The target, a winged helix-turn-helix transcriptional regulator from Oceanirhabdus seepicola, had this sequence: MLEVKCNVGVTQRLMQGKWKLAIMYFLADKTYRFGELHRAMPNIRQGYLTQQLRELEKDGIVHREVYKQVPPKVEYSLTPIGLEFVPVIEEMEKWGGKYVELLKQMDDNDKDV

The starting design was an 87-residue minibinder: SELEEEEQAEIKAIIRAAQRAIRRAARRAARKVKRVEKNPGGKSDAEVKQDIRLIYLLLMQEMLNIGYEALLAIEAVEEKYEKLRKQ

Predicted complex (target, then binder):
């Protein structure tokens, strides 16, 4: 059985999917209801957002709270270990922006042919 | 040895393929950012910046996915050649 054996590889495995970094990025700012989170990421299918949140909850990264009222209120937030990952996400976003800008400048220079 | 050279060649090919996939993903992200910057469609500056941050985060997510798949492939190659050395 294939198994990832380094700490970076474990982190990569936990983050597999398309929207987990984005979900955690928004949850770092505040607690969200499902609809608020979906509106922040309008291109994600509702069912896929549900799946990604379920995986993050199962892995202990996201907390799902149900308030018993009428109608019931469900909120999502980061757990303590999820919050510890936020600085990593912030640095990834910052670096990603630098790299995208570099590529934009390289493509513009190629157009000057 | 011949087995070690074959193993290293397979690992190198996996890494090069992952690098190409990352470059392709990054170039797609750059095109999306250019489109958002050129065609804000009535959005405020803050809304445009948020859209661009989301593009960056989705790129980083794709890079993590590519890296993980490459890591698994490398470990499979290493296990294959460990078994071959035992024969």
């Amino acid at each position: 059985m294939l198994e990832v054996k380094c700490n970076v590889g474990v982190t990569q495995r936990l983050m597999q999917g398309k929207w987990k970094l984005a979900i955690m990025y928004f949850l770092a700012d505040k607690t969200y209801r499902f609809g608020e989170l979906h509106r922040a990421m309008p291109n994600i299918r509702q069912g896929y957002l549900t799946q990604q949140l379920r995986e993050l909850e199962k892995d202990g990264i996201v907390h799902r709270e149900v308030y018993k009222q009428v109608p019931p209120k469900v909120e999502y937030s980061l757990t303590p270990i999820g919050l510890e990952f936020v600085p990593v996400i912030e640095e990834m976003e910052k670096w990603g922006g630098k790299y995208v800008e570099l590529l934009k400048q390289m493509d513009d220079n190629d157009k000057d042919v | 040895s011949e087995l070690e050279e074959e193993e290293q060649a397979e690992i190198k090919a996996i890494i090069r393929a992952a690098q190409r996939a990352i470059r392709r993903a990054a170039r797609r992200a750059a095109r999306k950012v250019k489109r958002v910057e050129k065609n804000p469609g009535g959005k405020s500056d803050a809304e445009v910046k948020q859209d661009i941050r989301l593009i960056y985060l989705l790129l980083m997510q794709e890079m993590l996915n590519i890296g993980y798949e490459a890591l698994l492939a490398i470990e499979a190659v290493e296990e294959k050649y460990e078994k071959l050395r035992k024969q």

The site comprised the target's loop from Gln16 to Trp19, the helices flanking it, and a helical stretch from Ile89 to Asp108. The binder's second helix made most of the contacts, while its first lay against the far end of that stretch. Below, edited residues are always the binder's and their partners the target's. All structures and changes in binding were computed, and none was checked by experiment.

The first variant was R27A/R53I/L58G. Arg27 had formed a salt bridge with the target's Asp107, Arg53 had rested on Glu93, and Leu58 on Lys18 and Trp19. Predicted affinity was essentially unchanged. The bridge and the Leu58 contacts disappeared, but Ile53 reached Tyr25 and the binder's Lys34 picked up Asp107, perhaps compensating.

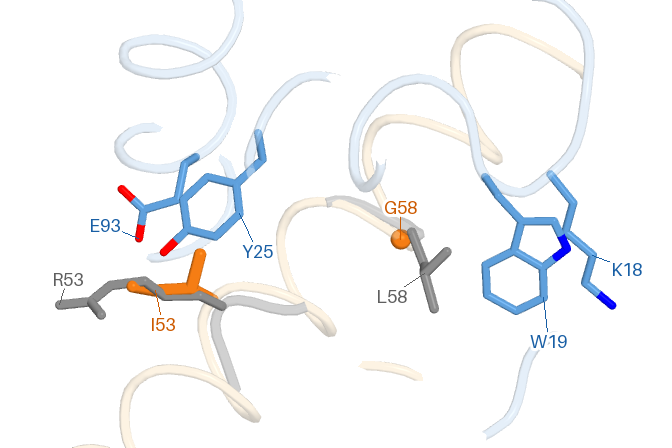
R53I/L58G near the target's Lys18, Trp19, Tyr25 and Glu93, with old side chains gray, new ones orange and target residues blue. Each close-up shows one of several predicted models, with close polar atoms joined by dashes; only those that persist from model to model count as bonds in the text.

N65L replaced an asparagine that hydrogen-bonded to the target's Gln16 and the Gly17 backbone. Predicted affinity decreased sharply. Leucine only grazed Gln16, and the binder's Leu64 and Tyr68 lost some packing. With no polar group, it probably could not secure this part of the loop.

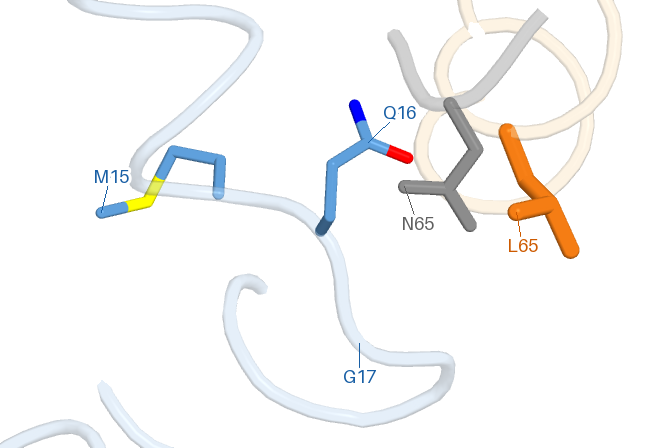
N65L beside the target's Met15, Gln16 and Gly17.

Q61N shortened a glutamine that hydrogen-bonded to the target's backbone at Met15, Lys20 and Leu21. Predicted affinity increased, making this the running best. Asn61 kept those bonds and added one to the Gly17 backbone. The shorter amide likely fitted the loop more comfortably.

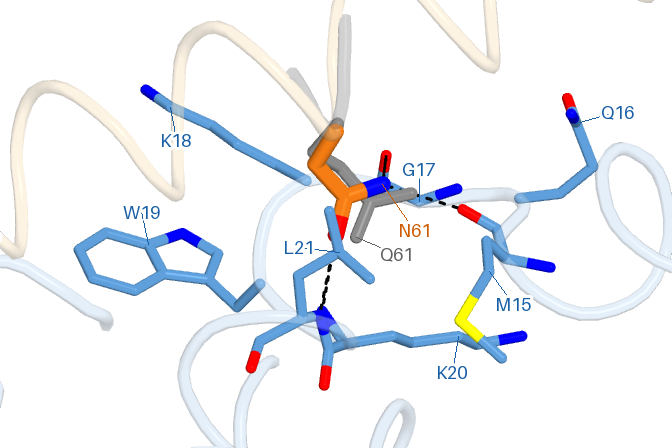
Q61N within the target segment from Met15 to Leu21.

A26S added a hydroxyl to an alanine lying against the target's Tyr99. Predicted affinity held steady. Serine made the same contact and no new hydrogen bond, so the hydroxyl apparently offered little.

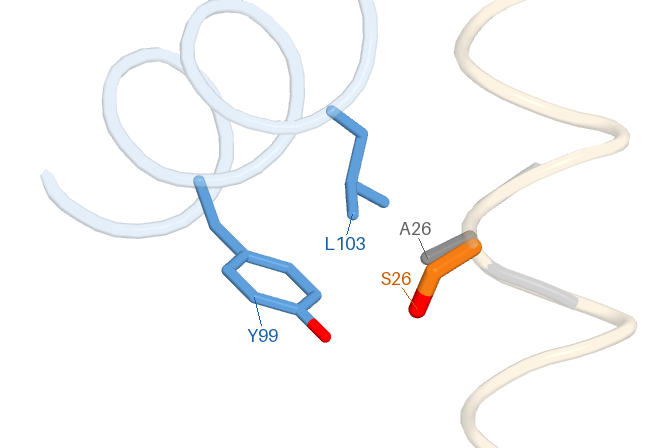
A26S near the target's Tyr99 and Leu103.

Next came K34R/Q50M/E75A. Lys34 had leaned on the target's Lys104 and paired with Asp108, Gln50 had touched Phe26, and Glu75 had brushed Leu2. Predicted affinity increased, and all three edits joined the running best. Arg34 added a hydrogen bond to the Lys104 backbone, Met50 covered both Tyr25 and Phe26, and Ala75 stayed peripheral. Either the new bond or methionine's suitability for aromatic rings could explain the gain.

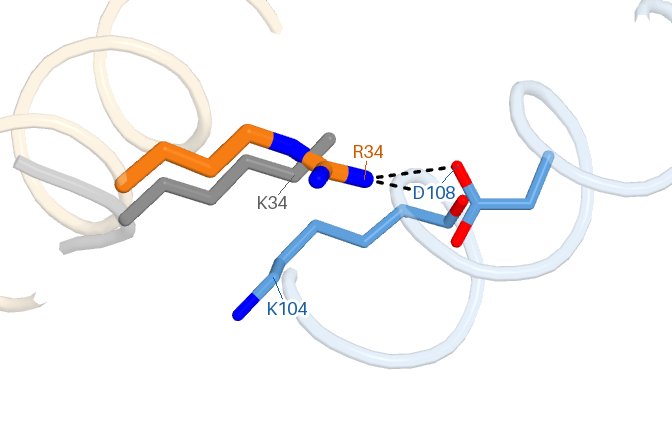
K34R with the target's Lys104 and Asp108.

In R27Y/E37D/L54I, Arg27 had contacted the target's Leu103 and Asp107, Glu37 had bridged to Lys104 while close to the like-charged Glu101, and Leu54 had touched Met41. There was no appreciable change in predicted affinity. Both salt bridges went, but the binder's Arg34 gained one to Asp107 and Ile54 settled on Trp19 and Phe26, suggesting some flexibility at these positions.

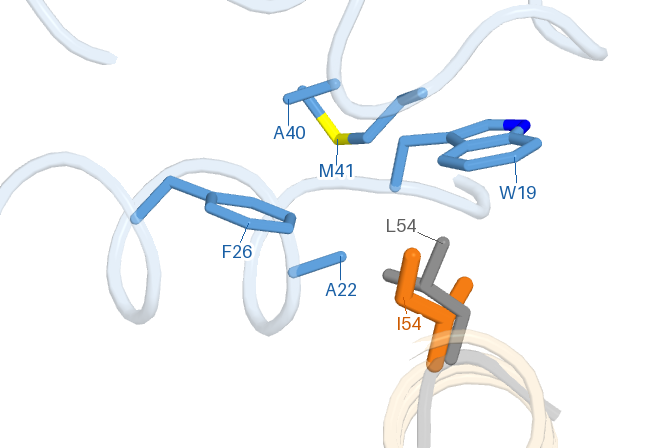
L54I among the target's Trp19, Ala22, Phe26, Ala40 and Met41.

A26G/Y56V/M63F changed two residues that lay on the target's Tyr99, Ala26 and Met63, along with Tyr56, which spanned Glu93, Gly96, Gly97 and Val100. Predicted affinity increased, and this became the running best. Gly26 largely withdrew, Val56 gave up only Val100, and Phe63 retained Tyr99. Ring-to-ring packing at 63 or less bulk at 56 may have helped, though the contacts alone did not account for the improvement.

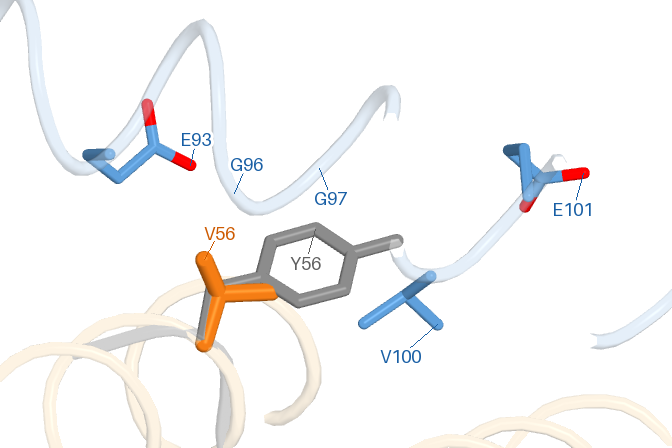
Y56V against the target's Glu93, Gly96, Gly97, Val100 and Glu101.

R53K/V56Y/N61Q followed. Arg53 by now hydrogen-bonded to the target's Tyr25 and bridged to Glu93, Val56 sat over Gly96 and Gly97, and Asn61 held the loop backbone. Predicted affinity decreased. Lys53 lost the bridge and its packing on Tyr25, while Tyr56 regained Val100. Gln61 matched asparagine's hydrogen bonds here, so asparagine's earlier advantage may have been one of fit more than of an extra bond.

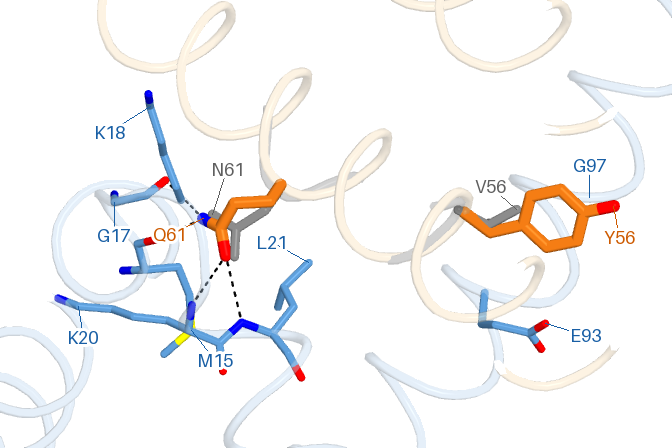
N61Q/V56Y with the target's Met15, Gly17, Lys18, Lys20, Leu21, Glu93 and Gly97.

M60F/N61D/F63W altered Met60, which nestled against the target's Met92, Trp95 and Gly96, the loop-bound Asn61, and Phe63 on Tyr99. A large decrease in predicted affinity followed. Trp63 added Trp95, but Phe60 lost Gly96, Asp61 bonded only to the Trp19 backbone, and the binder's Leu64 left Leu21 and Met92. The bigger rings may have wedged the helix away while the loop bonding weakened.

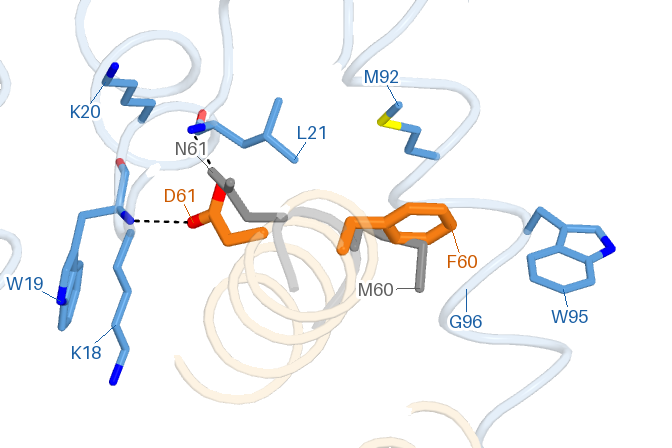
N61D/M60F near the target's Lys18 to Leu21, Met92, Trp95 and Gly96.

In G26A/N61D/L71M, Gly26 had scarcely reached the target's Tyr99 and Leu103, Leu71 had skimmed Gly9 and Gln12, and Asn61 had gripped the loop. Predicted affinity decreased. Ala26 met Tyr99 and Met71 met Gly9, while Asp61 bonded to the backbone of Trp19, Lys20 and Leu21 but not Met15 or Gly17. Aspartate cannot donate hydrogen bonds to carbonyls as an amide does, a plausible cause.

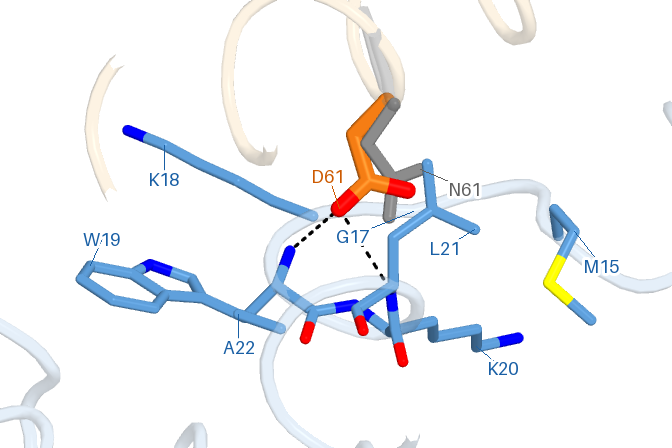
N61D alongside the target's Met15 and Gly17 to Ala22.

R53V/M60V/N61Q replaced Arg53 at the target's Tyr25 and Glu93, Met60 at Met92, Trp95 and Gly96, and Asn61 in the loop. Predicted affinity decreased here too. Gln61 preserved the backbone bonds, but Val53 made no polar contacts, and Val60 exchanged Trp95 and Gly96 for Leu21. Valine was perhaps too short to fill methionine's place.

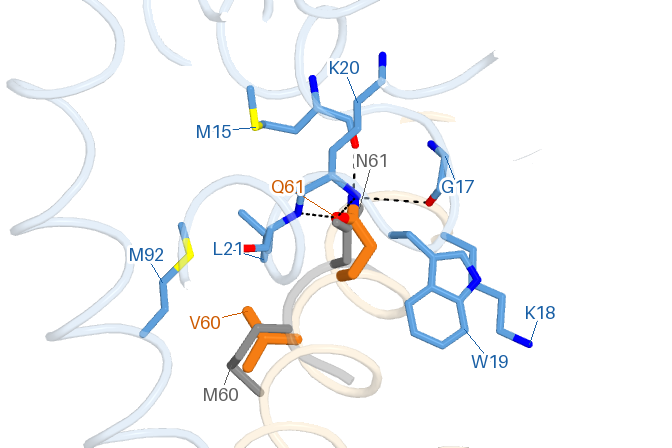
N61Q/M60V with the target's Met15, Gly17 to Leu21, and Met92.

For A30K/R53A/L57W, Ala30 had hovered near the target's Val100, Leu103 and Lys104, while Arg53 and Leu57 had shared Tyr25 and Glu93. Predicted affinity decreased steeply. Lys30 gained a bridge to Asp107, Ala53 lost nearly all contact, and Trp57 extended to Ala22. Since isoleucine had been tolerated at 53 earlier, lost packing or crowding by tryptophan seemed likelier causes than lost charge alone.

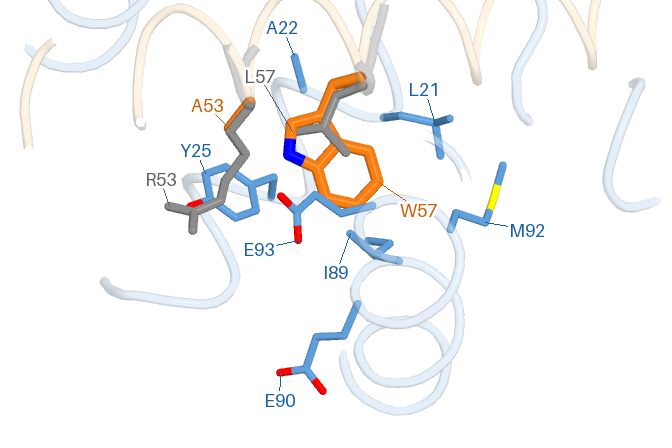
L57W/R53A among the target's Leu21, Ala22, Tyr25, Ile89, Glu90, Met92 and Glu93.

E37D/M60Y/Y68N involved Glu37, paired with the target's Lys104, Met60 against Met92, Trp95 and Gly96, and Tyr68, which covered Val4, Gln12, Arg13 and Gln16. The decrease in predicted affinity was large, and the complex could not be modelled reliably. E37D had appeared in a neutral variant, so suspicion fell on the ring added at 60 or the one removed at 68.

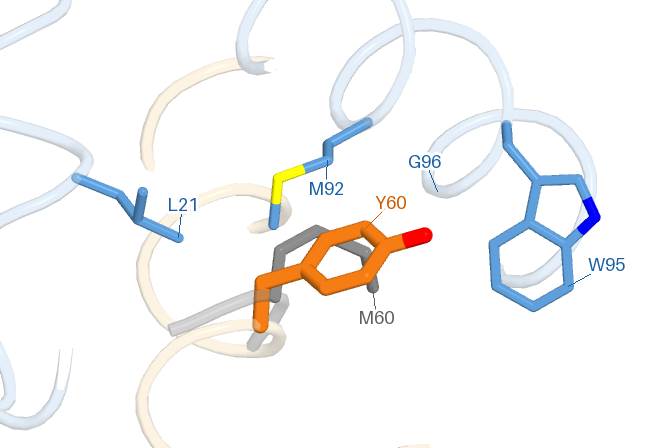
M60Y near the target's Leu21, Met92, Trp95 and Gly96.

R34K/V56F/N65L changed Arg34 at the target's Lys104 and Asp108, Val56 over Glu93, Gly96 and Gly97, and Asn65 at Gln16 and Gly17. Predicted affinity decreased markedly. Lys34 traded its backbone bond for a bridge to Asp107, and Phe56 reached Val100. Leu65 again lacked the Gly17 bond, and its effect alone suggested that it caused much of the loss.

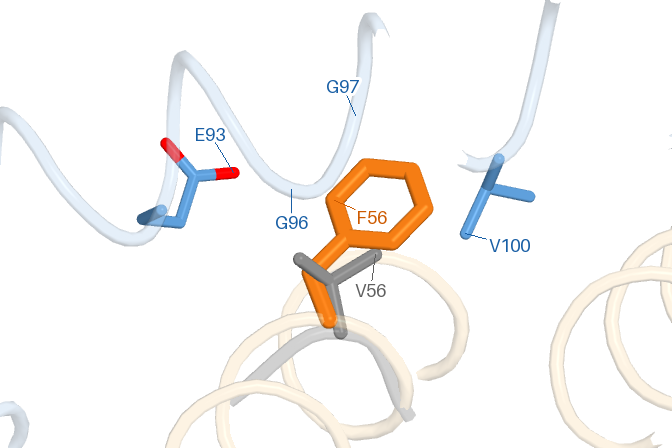
V56F against the target's Glu93, Gly96, Gly97 and Val100.

In R34N/L64W/L71Y, Arg34 had engaged the target's Lys104 and Asp108, Leu64 had sat among Met15, Leu21 and Met92, and Leu71 had lain loosely by Gly9 and Gln12. The result was a decrease in predicted affinity. Asn34 lost its polar contacts and Tyr71 remained marginal. Trp64 reached Thr11, Gln12 and Phe85 but abandoned Leu21, so its broader reach may not have meant a better fit.

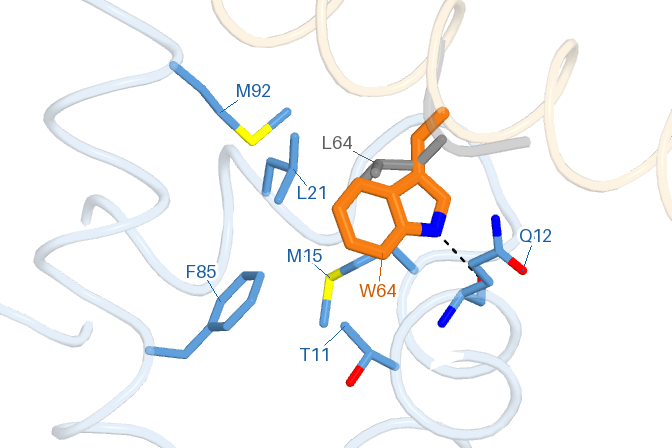
L64W among the target's Thr11, Gln12, Met15, Leu21, Phe85 and Met92.

A30P/R34K/N61A replaced the lightly engaged Ala30, Arg34 with its bond to the target's Lys104 backbone, and Asn61 in the loop. Predicted affinity decreased. Pro30 touched Leu103 and Lys104, Lys34 kept only the packing and salt bridge, and Ala61 made no hydrogen bonds. Those missing bonds probably mattered, although proline may also have strained the first helix.

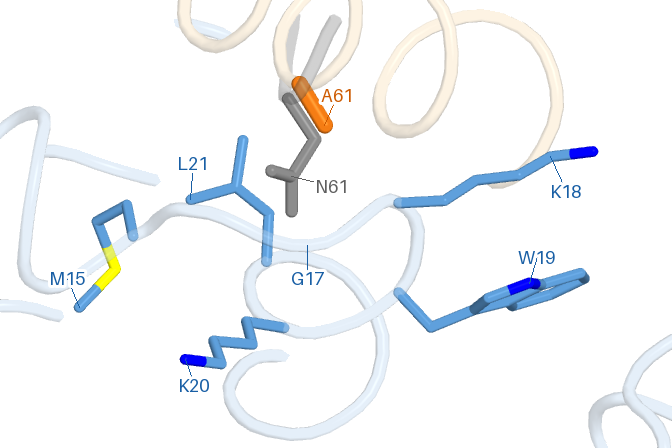
N61A beside the target's Met15 and Gly17 to Leu21.

L58Y/M60Q/N61P altered Leu58 on the target's Lys18 and Trp19, Met60 on Met92, Trp95 and Gly96, and Asn61 on the loop backbone. Predicted affinity decreased greatly. Tyr58 added Ala22, Gln60 lost Trp95 and Gly96, and Pro61 merely touched Leu21. The binder's Arg53 and Leu64 also shed contacts, as might be expected if proline distorted the helix.

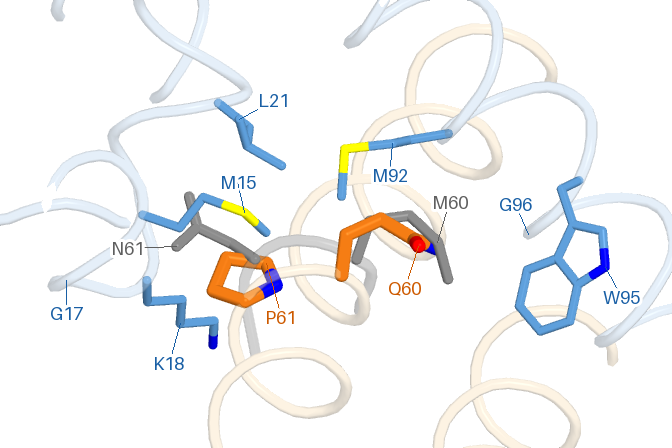
N61P/M60Q with the target's Met15, Gly17, Lys18, Leu21, Met92, Trp95 and Gly96.

The best design overall carried A26G/K34R/Q50M/Y56V/Q61N/M63F/E75A, with a confidently modelled interface and a large increase in predicted affinity over the start: SELEEEEQAEIKAIIRAAQRAIRRAGRRAARKVRRVEKNPGGKSDAEVKMDIRLIVLLLMNEFLNIGYEALLAIAAVEEKYEKLRKQ

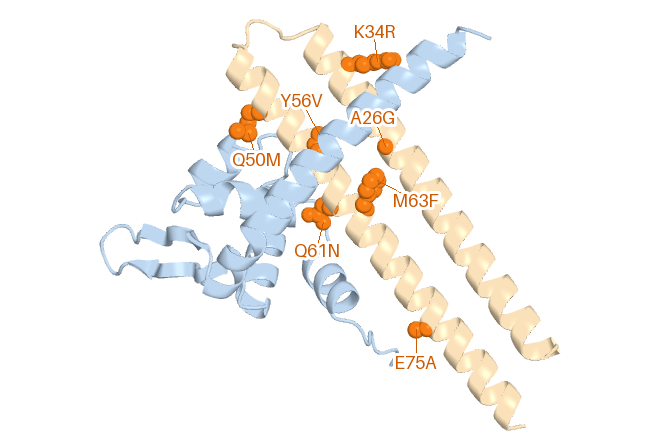
The final complex, with the target pale blue, the binder pale orange and side chains that differ from the start as orange spheres.

Above all, the predictions favored amides facing the target's loop backbone, with asparagine preferred to glutamine at binder position 61 and to leucine at 65. Evidence elsewhere came from combined edits and was less certain. It favored flexible or medium-sized hydrophobic side chains in the binder's core contacts: Met60 against the target's Met92 and Trp95, Leu64 against Met15 and Leu21, and Leu57 against Tyr25.

Around these, the preferred binder set Met50 and Arg53 on the target's Tyr25, a compact Val56 over Gly96 and Gly97, Phe63 on Tyr99, Tyr68 across Gln12 and Arg13, and Arg34 by Asp108. Binder positions 26 and 27 seemed tolerant. The predictions argued against aspartate or loss of the amide at 61, leucine at 65, large rings at 57, 60 or 64, and proline within either helix.